Biochemist: The target is a cupin domain-containing protein from Burkholderiales: MATEKTSTSSSEHRRPKRIQFFHAADAQDLLESGAMHFKPLPPERAELNPVFAQGVKEGSVSRLLFQAENGFSLVYSWFKSGFRLPAHSHDTDCLYYVISGEIRYGTQVLGCGDGFFVPAHTVYGYTPGPQGVEILEFRSVSEFDIELISAPMSAWERAAHMVQSSLERWRSENPPARASSGLG

The starting design is a 63-residue minibinder: SKLEALLRELEMLQEQYAQAKRELKESEKSGDPEERKKKRREFNRVQGALFIAMADVLREMRR

Predicted complex (target, then binder):
Amino acid sequence: MATEKTSTSSSEHRRPKRIQFFHAADAQDLLESGAMHFKPLPPERAELNPVFAQGVKEGSVSRLLFQAENGFSLVYSWFKSGFRLPAHSHDTDCLYYVISGEIRYGTQVLGCGDGFFVPAHTVYGYTPGPQGVEILEFRSVSEFDIELISAPMSAWERAAHMVQSSLERWRSENPPARASSGLG
Amino acid sequence: SKLEALLRELEMLQEQYAQAKRELKESEKSGDPEERKKKRREFNRVQGALFIAMADVLREMRR
Repeated sequence: MATEKTSTSSSEHRRPKRIQFFHAADAQDLLESGAMHFKPLPPERAELNPVFAQGVKEGSVSRLLFQAENGFSLVYSWFKSGFRLPAHSHDTDCLYYVISGEIRYGTQVLGCGDGFFVPAHTVYGYTPGPQGVEILEFRSVSEFDIELISAPMSAWERAAHMVQSSLERWRSENPPARASSGLG
Repeated sequence: SKLEALLRELEMLQEQYAQAKRELKESEKSGDPEERKKKRREFNRVQGALFIAMADVLREMRR
């Protein structure tokens, strides 16, 4: 057994020394977990915050599956059909894996078993496919941000309209059927 | 009514948000990184709850 041979006085504050398990039934909502830093729209657009909150609550499900104190985190997200986050970035590298449905990113269509990597501070955005998408989001940090980029008021109004026109559909929508990834 | 209960919860969360924001700001003066991290996490949690409460109020108003 390796003991203290490489005595590390490093500032690694809380490294787990044992196997850690997580169960989906215990996963917290991502926004309520405190793991993600976000800012609502700028003050001059504050009237749209309730609509965008409806969009997040009814057009998506994001759950924090695992969070080490000073290490890795894992998020499950389901983005329903037509759901679109505004263009944004994160302060950490993000690795995405598609569980079901598809992601559309420019000419790329990513289905079950596919994925993509977004470097820290890279502005990006994608659209779920027609049946939505379920993904895993891997980050090597326990807490991270989401930062929306500036946009004209007309773009925010179009996003709010998309939310309002989608609510009834989202309320009865189920996750996409899970197809074979082809990995097996 | 259900709307009145949701509005009371929203108001309570607005107060909690203001308090968490003050505590985070105070923790930035302490020089204790763990205290700042703890207060940031709590601020994020309250901010998320407040955001979601807005959705609950709006949905009930639209019933």

How does it sit?

Structural biologist: Every structure and binding outcome here comes from a prediction model rather than from measurement. The binder docks through its second helix. Its Phe51 nestles among target Phe38, Phe52, Ala53 and Val56, and its Leu58 covers target Pro50, Val51 and Gln54. Binder Lys37, Arg41 and Asp56 form salt bridges with target Glu69, Glu143 and Lys57, respectively.

Biochemist: What do the binder substitutions Asn44Trp and Arg59Gln do?

Structural biologist: They are predicted to be advantageous, giving us the current lead. Trp44 loses a backbone hydrogen bond to target Gly34 but reaches Phe38 and Lys39. Gln59 gives up a salt bridge to target Glu58 and hydrogen-bonds to Arg171, which the old arginine probably repelled. Either change could account for the gain.

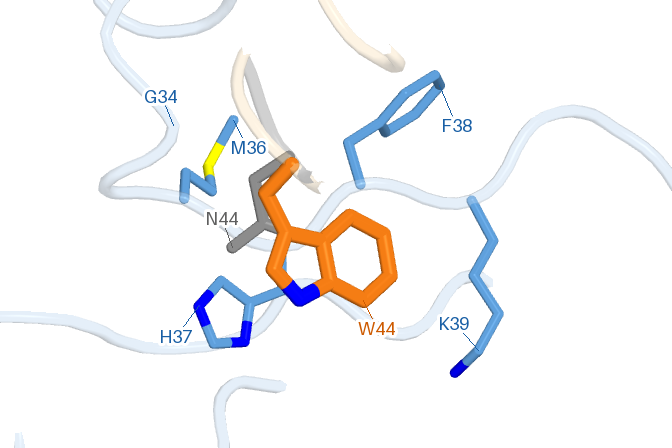
Asn44Trp, with the old side chain gray, the new one orange, and target residues including Gly34, His37 and Phe38 blue. Throughout, dashed lines are the polar contacts of just the one model drawn; some don't hold up in repeat predictions, and the text doesn't count them.

Biochemist: And Lys37Tyr with Phe51Arg?

Structural biologist: That step is predicted to be severely damaging, and the binder cannot be placed reliably. Plausibly, tyrosine forfeits the salt bridge to target Glu69, while arginine brings charge into a hydrophobic pocket.

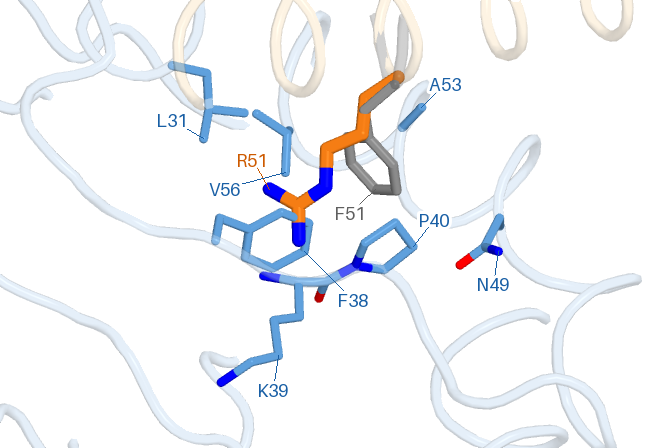
Phe51Arg overlaid on the earlier pose, near target Leu31, Phe38 and Ala53.

Biochemist: What about Arg41Lys and Gln47Asn?

Structural biologist: The pair is predicted to be tolerated, leaving the lead unchanged. Lys41 loses the salt bridge to target Glu143, while Asn47 trades contact with target Pro40 for a hydrogen bond to the Phe38 backbone. These effects may cancel.

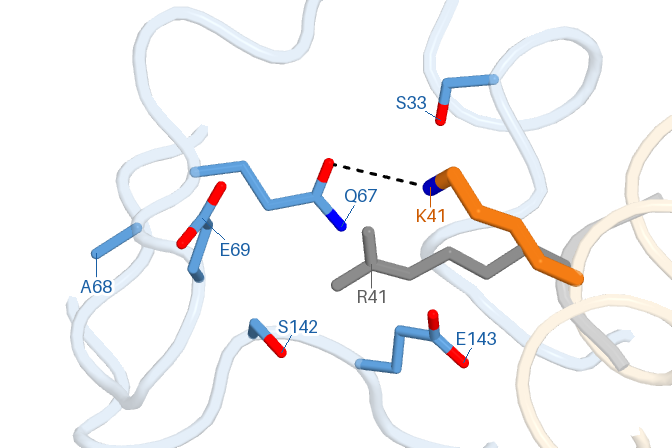
Arg41Lys beside target Gln67, Glu69 and Glu143.

Biochemist: How do Arg45Leu and Leu58Val fare?

Structural biologist: They are predicted to be highly damaging, with no dependable pose to inspect. Binder Arg45 only grazes the target, whereas Leu58 rests against target Pro50, Val51 and Gln54. Valine may be too short there, but its effect is not isolated.

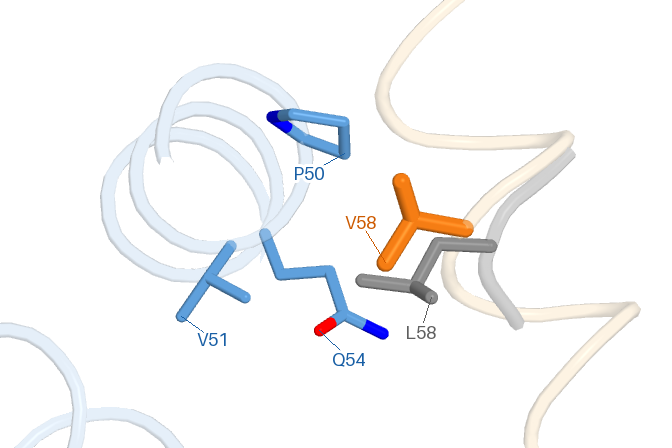
Leu58Val overlaid on the earlier pose, with target Pro50, Val51 and Gln54.

Biochemist: Suppose Gln47Asn comes with Leu58Gln?

Structural biologist: The predicted effect is damaging. Asn47 again bonds to the backbone of target Phe38, but Gln58 loses target Val51, suggesting that a polar amide suits this greasy patch poorly.

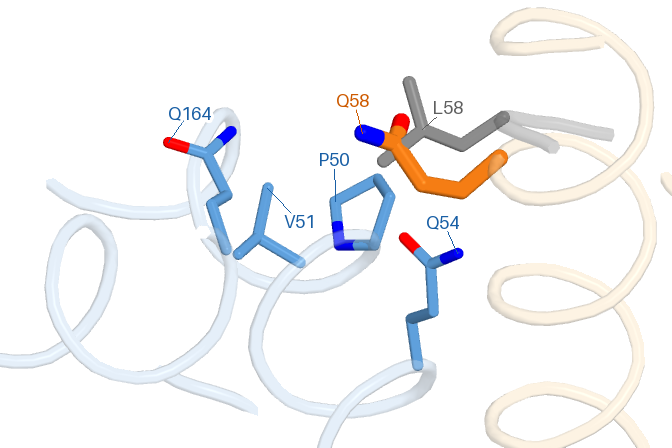
Leu58Gln beside target Pro50, Val51 and Gln54.

Biochemist: What happens with Arg40Glu and Phe51Leu?

Structural biologist: This is predicted to be very damaging, and the placement becomes uncertain. Glutamate puts a negative charge where Arg40 pairs with target Glu143, and leucine may underfill the pocket at target Phe38 and Phe52.

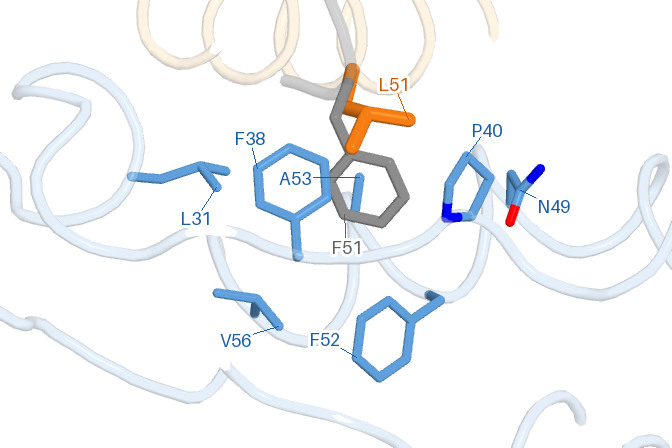
Phe51Leu with target Phe38, Phe52 and Ala53.

Biochemist: And Arg40Glu with Phe51Tyr?

Structural biologist: Damaging too in the prediction, though less so. Glu40 loses the bridge to target Glu143, while Tyr51 keeps phenylalanine's neighbors. Since both steps share Glu40, an aromatic ring appears to suit this pocket better than leucine.

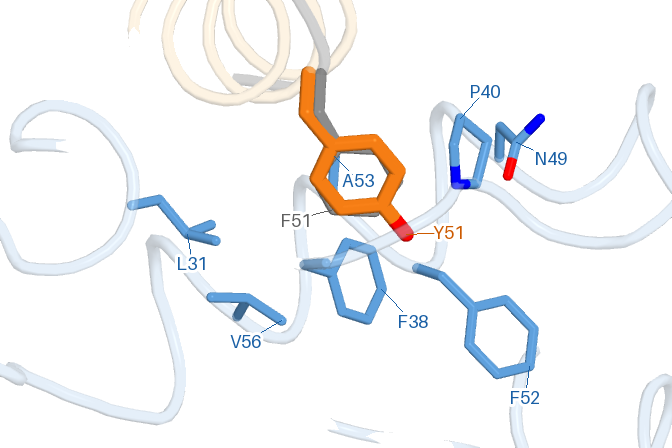
Phe51Tyr with target Phe38, Asn49, Phe52 and Ala53.

Biochemist: What about Trp44Tyr, Gln47Asn and Ile52His together?

Structural biologist: The combination is predicted to be advantageous, and all three enter the current lead. Tyr44 retains only target Gly34 and His37, while Asn47 bonds to the backbone of target Phe38. His52 keeps isoleucine's contact with target Leu31, reaches Lys57 and hydrogen-bonds to Glu32. The new polar contacts may help, though the credit cannot be divided.

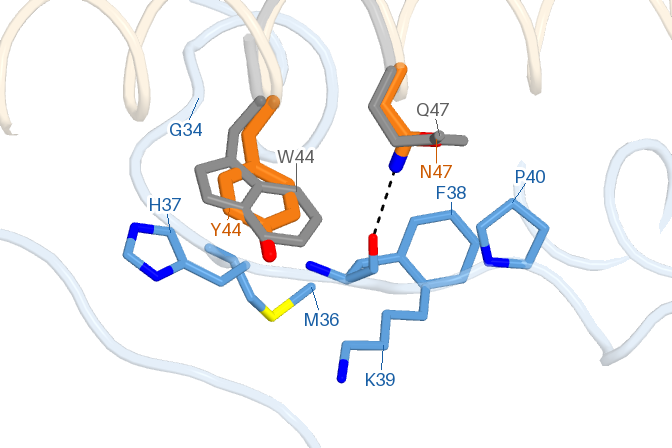
Trp44Tyr and Gln47Asn along target Gly34, His37, Phe38 and Pro40.

Biochemist: From there, Phe51Ile and Met54Phe?

Structural biologist: A severely damaging result is predicted, without a trustworthy pose. Isoleucine removes the ring from the pocket, and phenylalanine may crowd target Asn49 and Pro50, where flexible methionine fits.

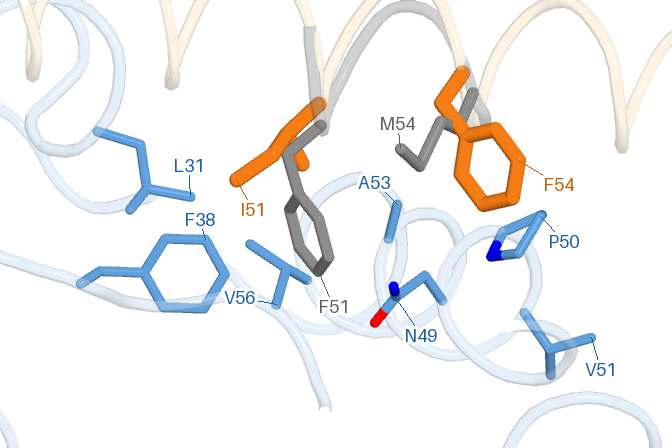
Phe51Ile and Met54Phe overlaid on the earlier pose, near target Phe38, Asn49 and Pro50.

Biochemist: How about Tyr44Trp with Leu58Met?

Structural biologist: They are predicted to be damaging. Trp44 regains target Phe38 and Lys39, and Met58 keeps leucine's partners. Binder Lys37 loses its backbone hydrogen bond to target Glu69, but the contacts offer no clear explanation.

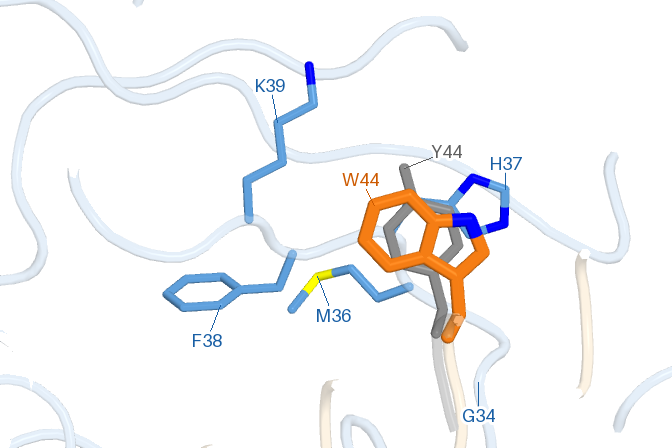
Tyr44Trp beside target His37, Phe38 and Lys39.

Biochemist: And Arg41Lys with Arg62Ser?

Structural biologist: This step is also predicted to be damaging. Lys41 exchanges the salt bridge to target Glu143 for contact with Gly34 and a hydrogen bond to Gln67. Ser62 drops a faint contact with target Gln164. The lost bridge may matter, although Lys41 is tolerated in the earlier combination.

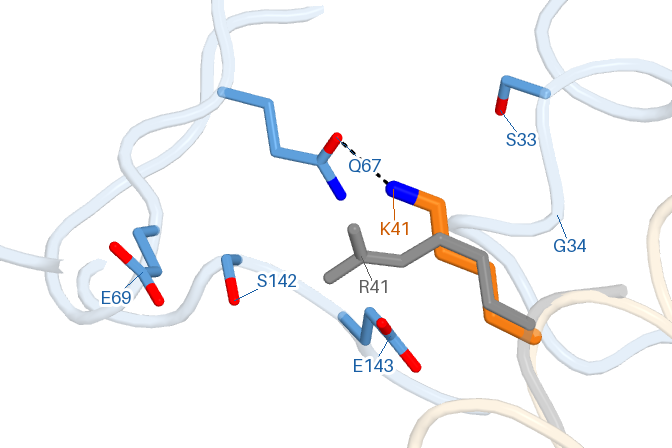
Arg41Lys with target Gly34, Gln67 and Glu143.

Biochemist: What do Ala49Lys and Ala55Gly do?

Structural biologist: Together they are predicted to be advantageous, so both join the current lead. Lys49 settles against target Glu32, perhaps helped by their opposite charges. Gly55 loses most of alanine's contact with target Ala53, Gln54 and Lys57. Glycine usually destabilizes helices, so any benefit from it remains unexplained.

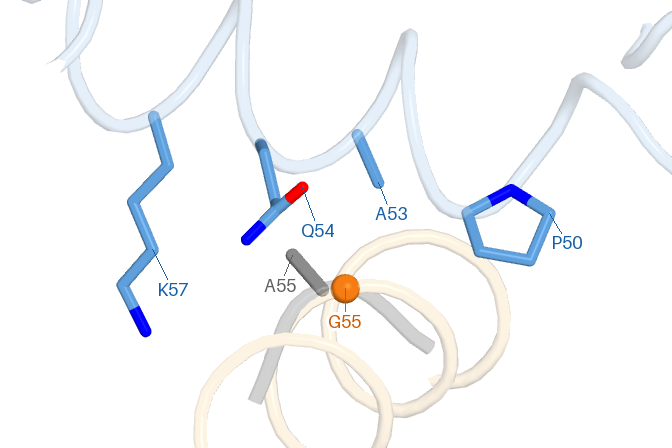
Ala55Gly facing target Pro50, Ala53, Gln54 and Lys57.

Biochemist: What about Phe51Trp and Leu58Phe?

Structural biologist: They are predicted to be strongly damaging. Both keep their predecessors' partners, and Trp51 adds target Pro40, so the contacts do not explain the decline. The larger rings may strain the fit.

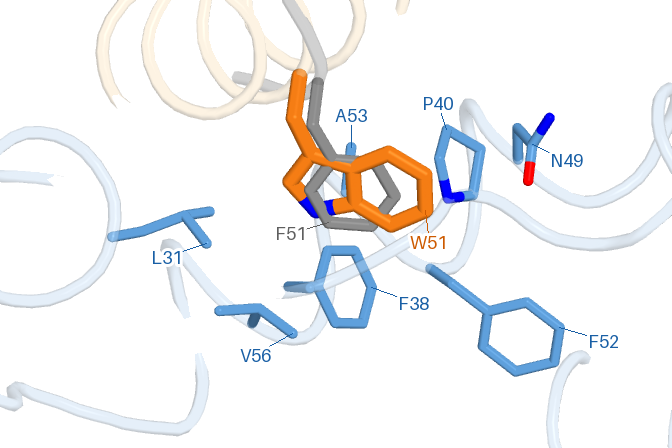
Phe51Trp among target Leu31, Phe38, Pro40 and Phe52.

Biochemist: And Lys29Ala with Tyr44Trp?

Structural biologist: The prediction is that they are tolerated, and the lead stays. Binder position 29, on the first helix, makes no lasting target contact. Trp44 adds target Phe38 and Lys39 without evident benefit.

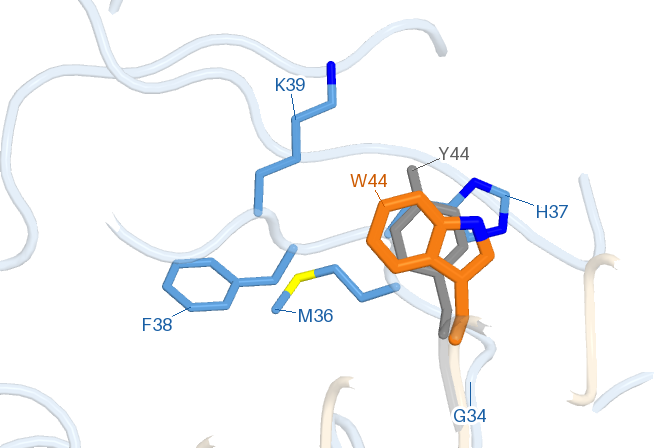
Tyr44Trp near target Gly34, Phe38 and Lys39.

Biochemist: What if Ser30Gly accompanies Tyr44Trp?

Structural biologist: That is predicted to be neutral, and neither is carried forward. Neither serine nor glycine engages the target steadily, and tryptophan makes the same extra contacts.

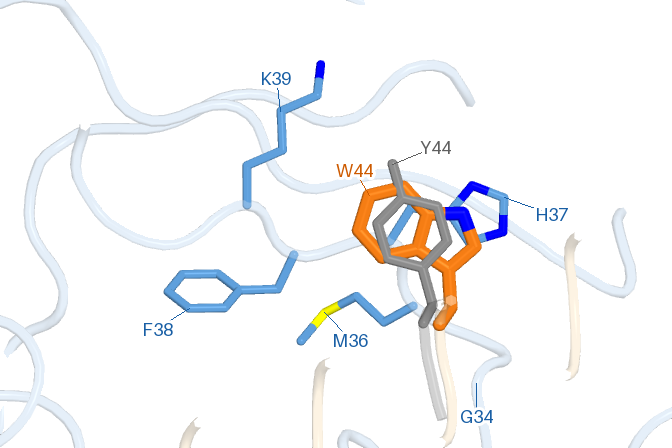
Tyr44Trp alongside target His37, Phe38 and Lys39.

Biochemist: And Tyr44Trp with Arg62Ser?

Structural biologist: These are predicted to be tolerated, without displacing the lead. Trp44 again spreads further, and Ser62 loses the glancing contact with target Gln164. This hints that Leu58Met and Arg41Lys cause the earlier setbacks involving these substitutions, although the background differs.

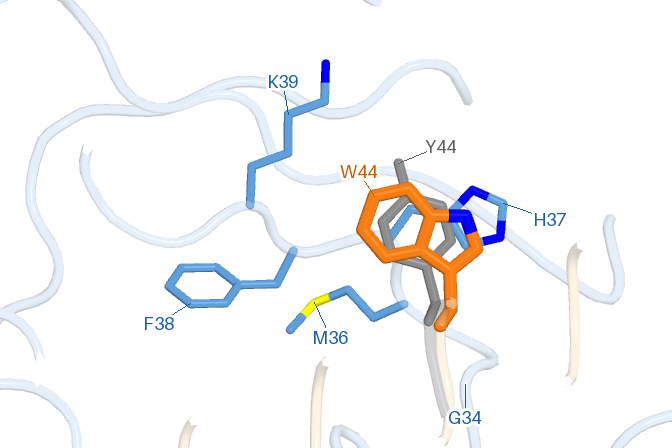
Tyr44Trp with target Gly34, His37, Phe38 and Lys39.

Biochemist: Which design comes out best?

Structural biologist: The one carrying Asn44Tyr, Gln47Asn, Ala49Lys, Ile52His, Ala55Gly and Arg59Gln. It is predicted to be far better than the start, with a confidently modelled interface: SKLEALLRELEMLQEQYAQAKRELKESEKSGDPEERKKKRREFYRVNGKLFHAMGDVLQEMRR

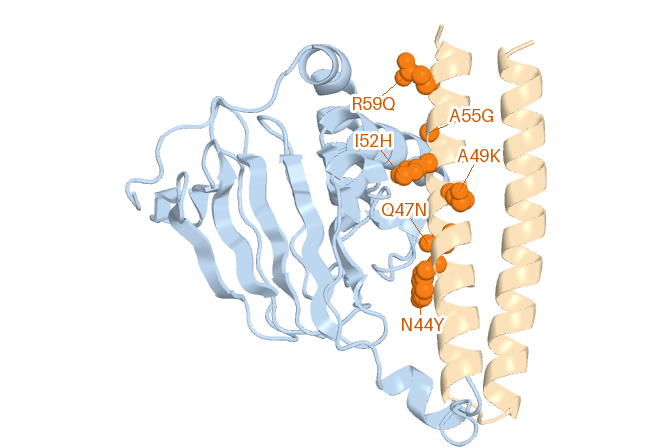
The final complex, with the target pale blue, the binder pale orange and side chains that differ from the start as orange spheres.

Biochemist: So what does this target want from a binder?

Structural biologist: The predictions favor a helix with phenylalanine at 51, against target Phe38 and Phe52, and leucine at 58, over target Pro50 and Val51. Around these, they favor tyrosine or tryptophan at 44 beside target His37, asparagine at 47 for the target's Phe38 backbone, and His52 and Lys49 near target Glu32. The best design also keeps basic residues at 37, 40 and 41 toward target Glu69 and Glu143, and Asp56 opposite target Lys57.

The predictions argue against replacing binder Phe51 or Leu58, even conservatively, and against an acid at 40. Because the substitutions come in groups, each preference remains an inference.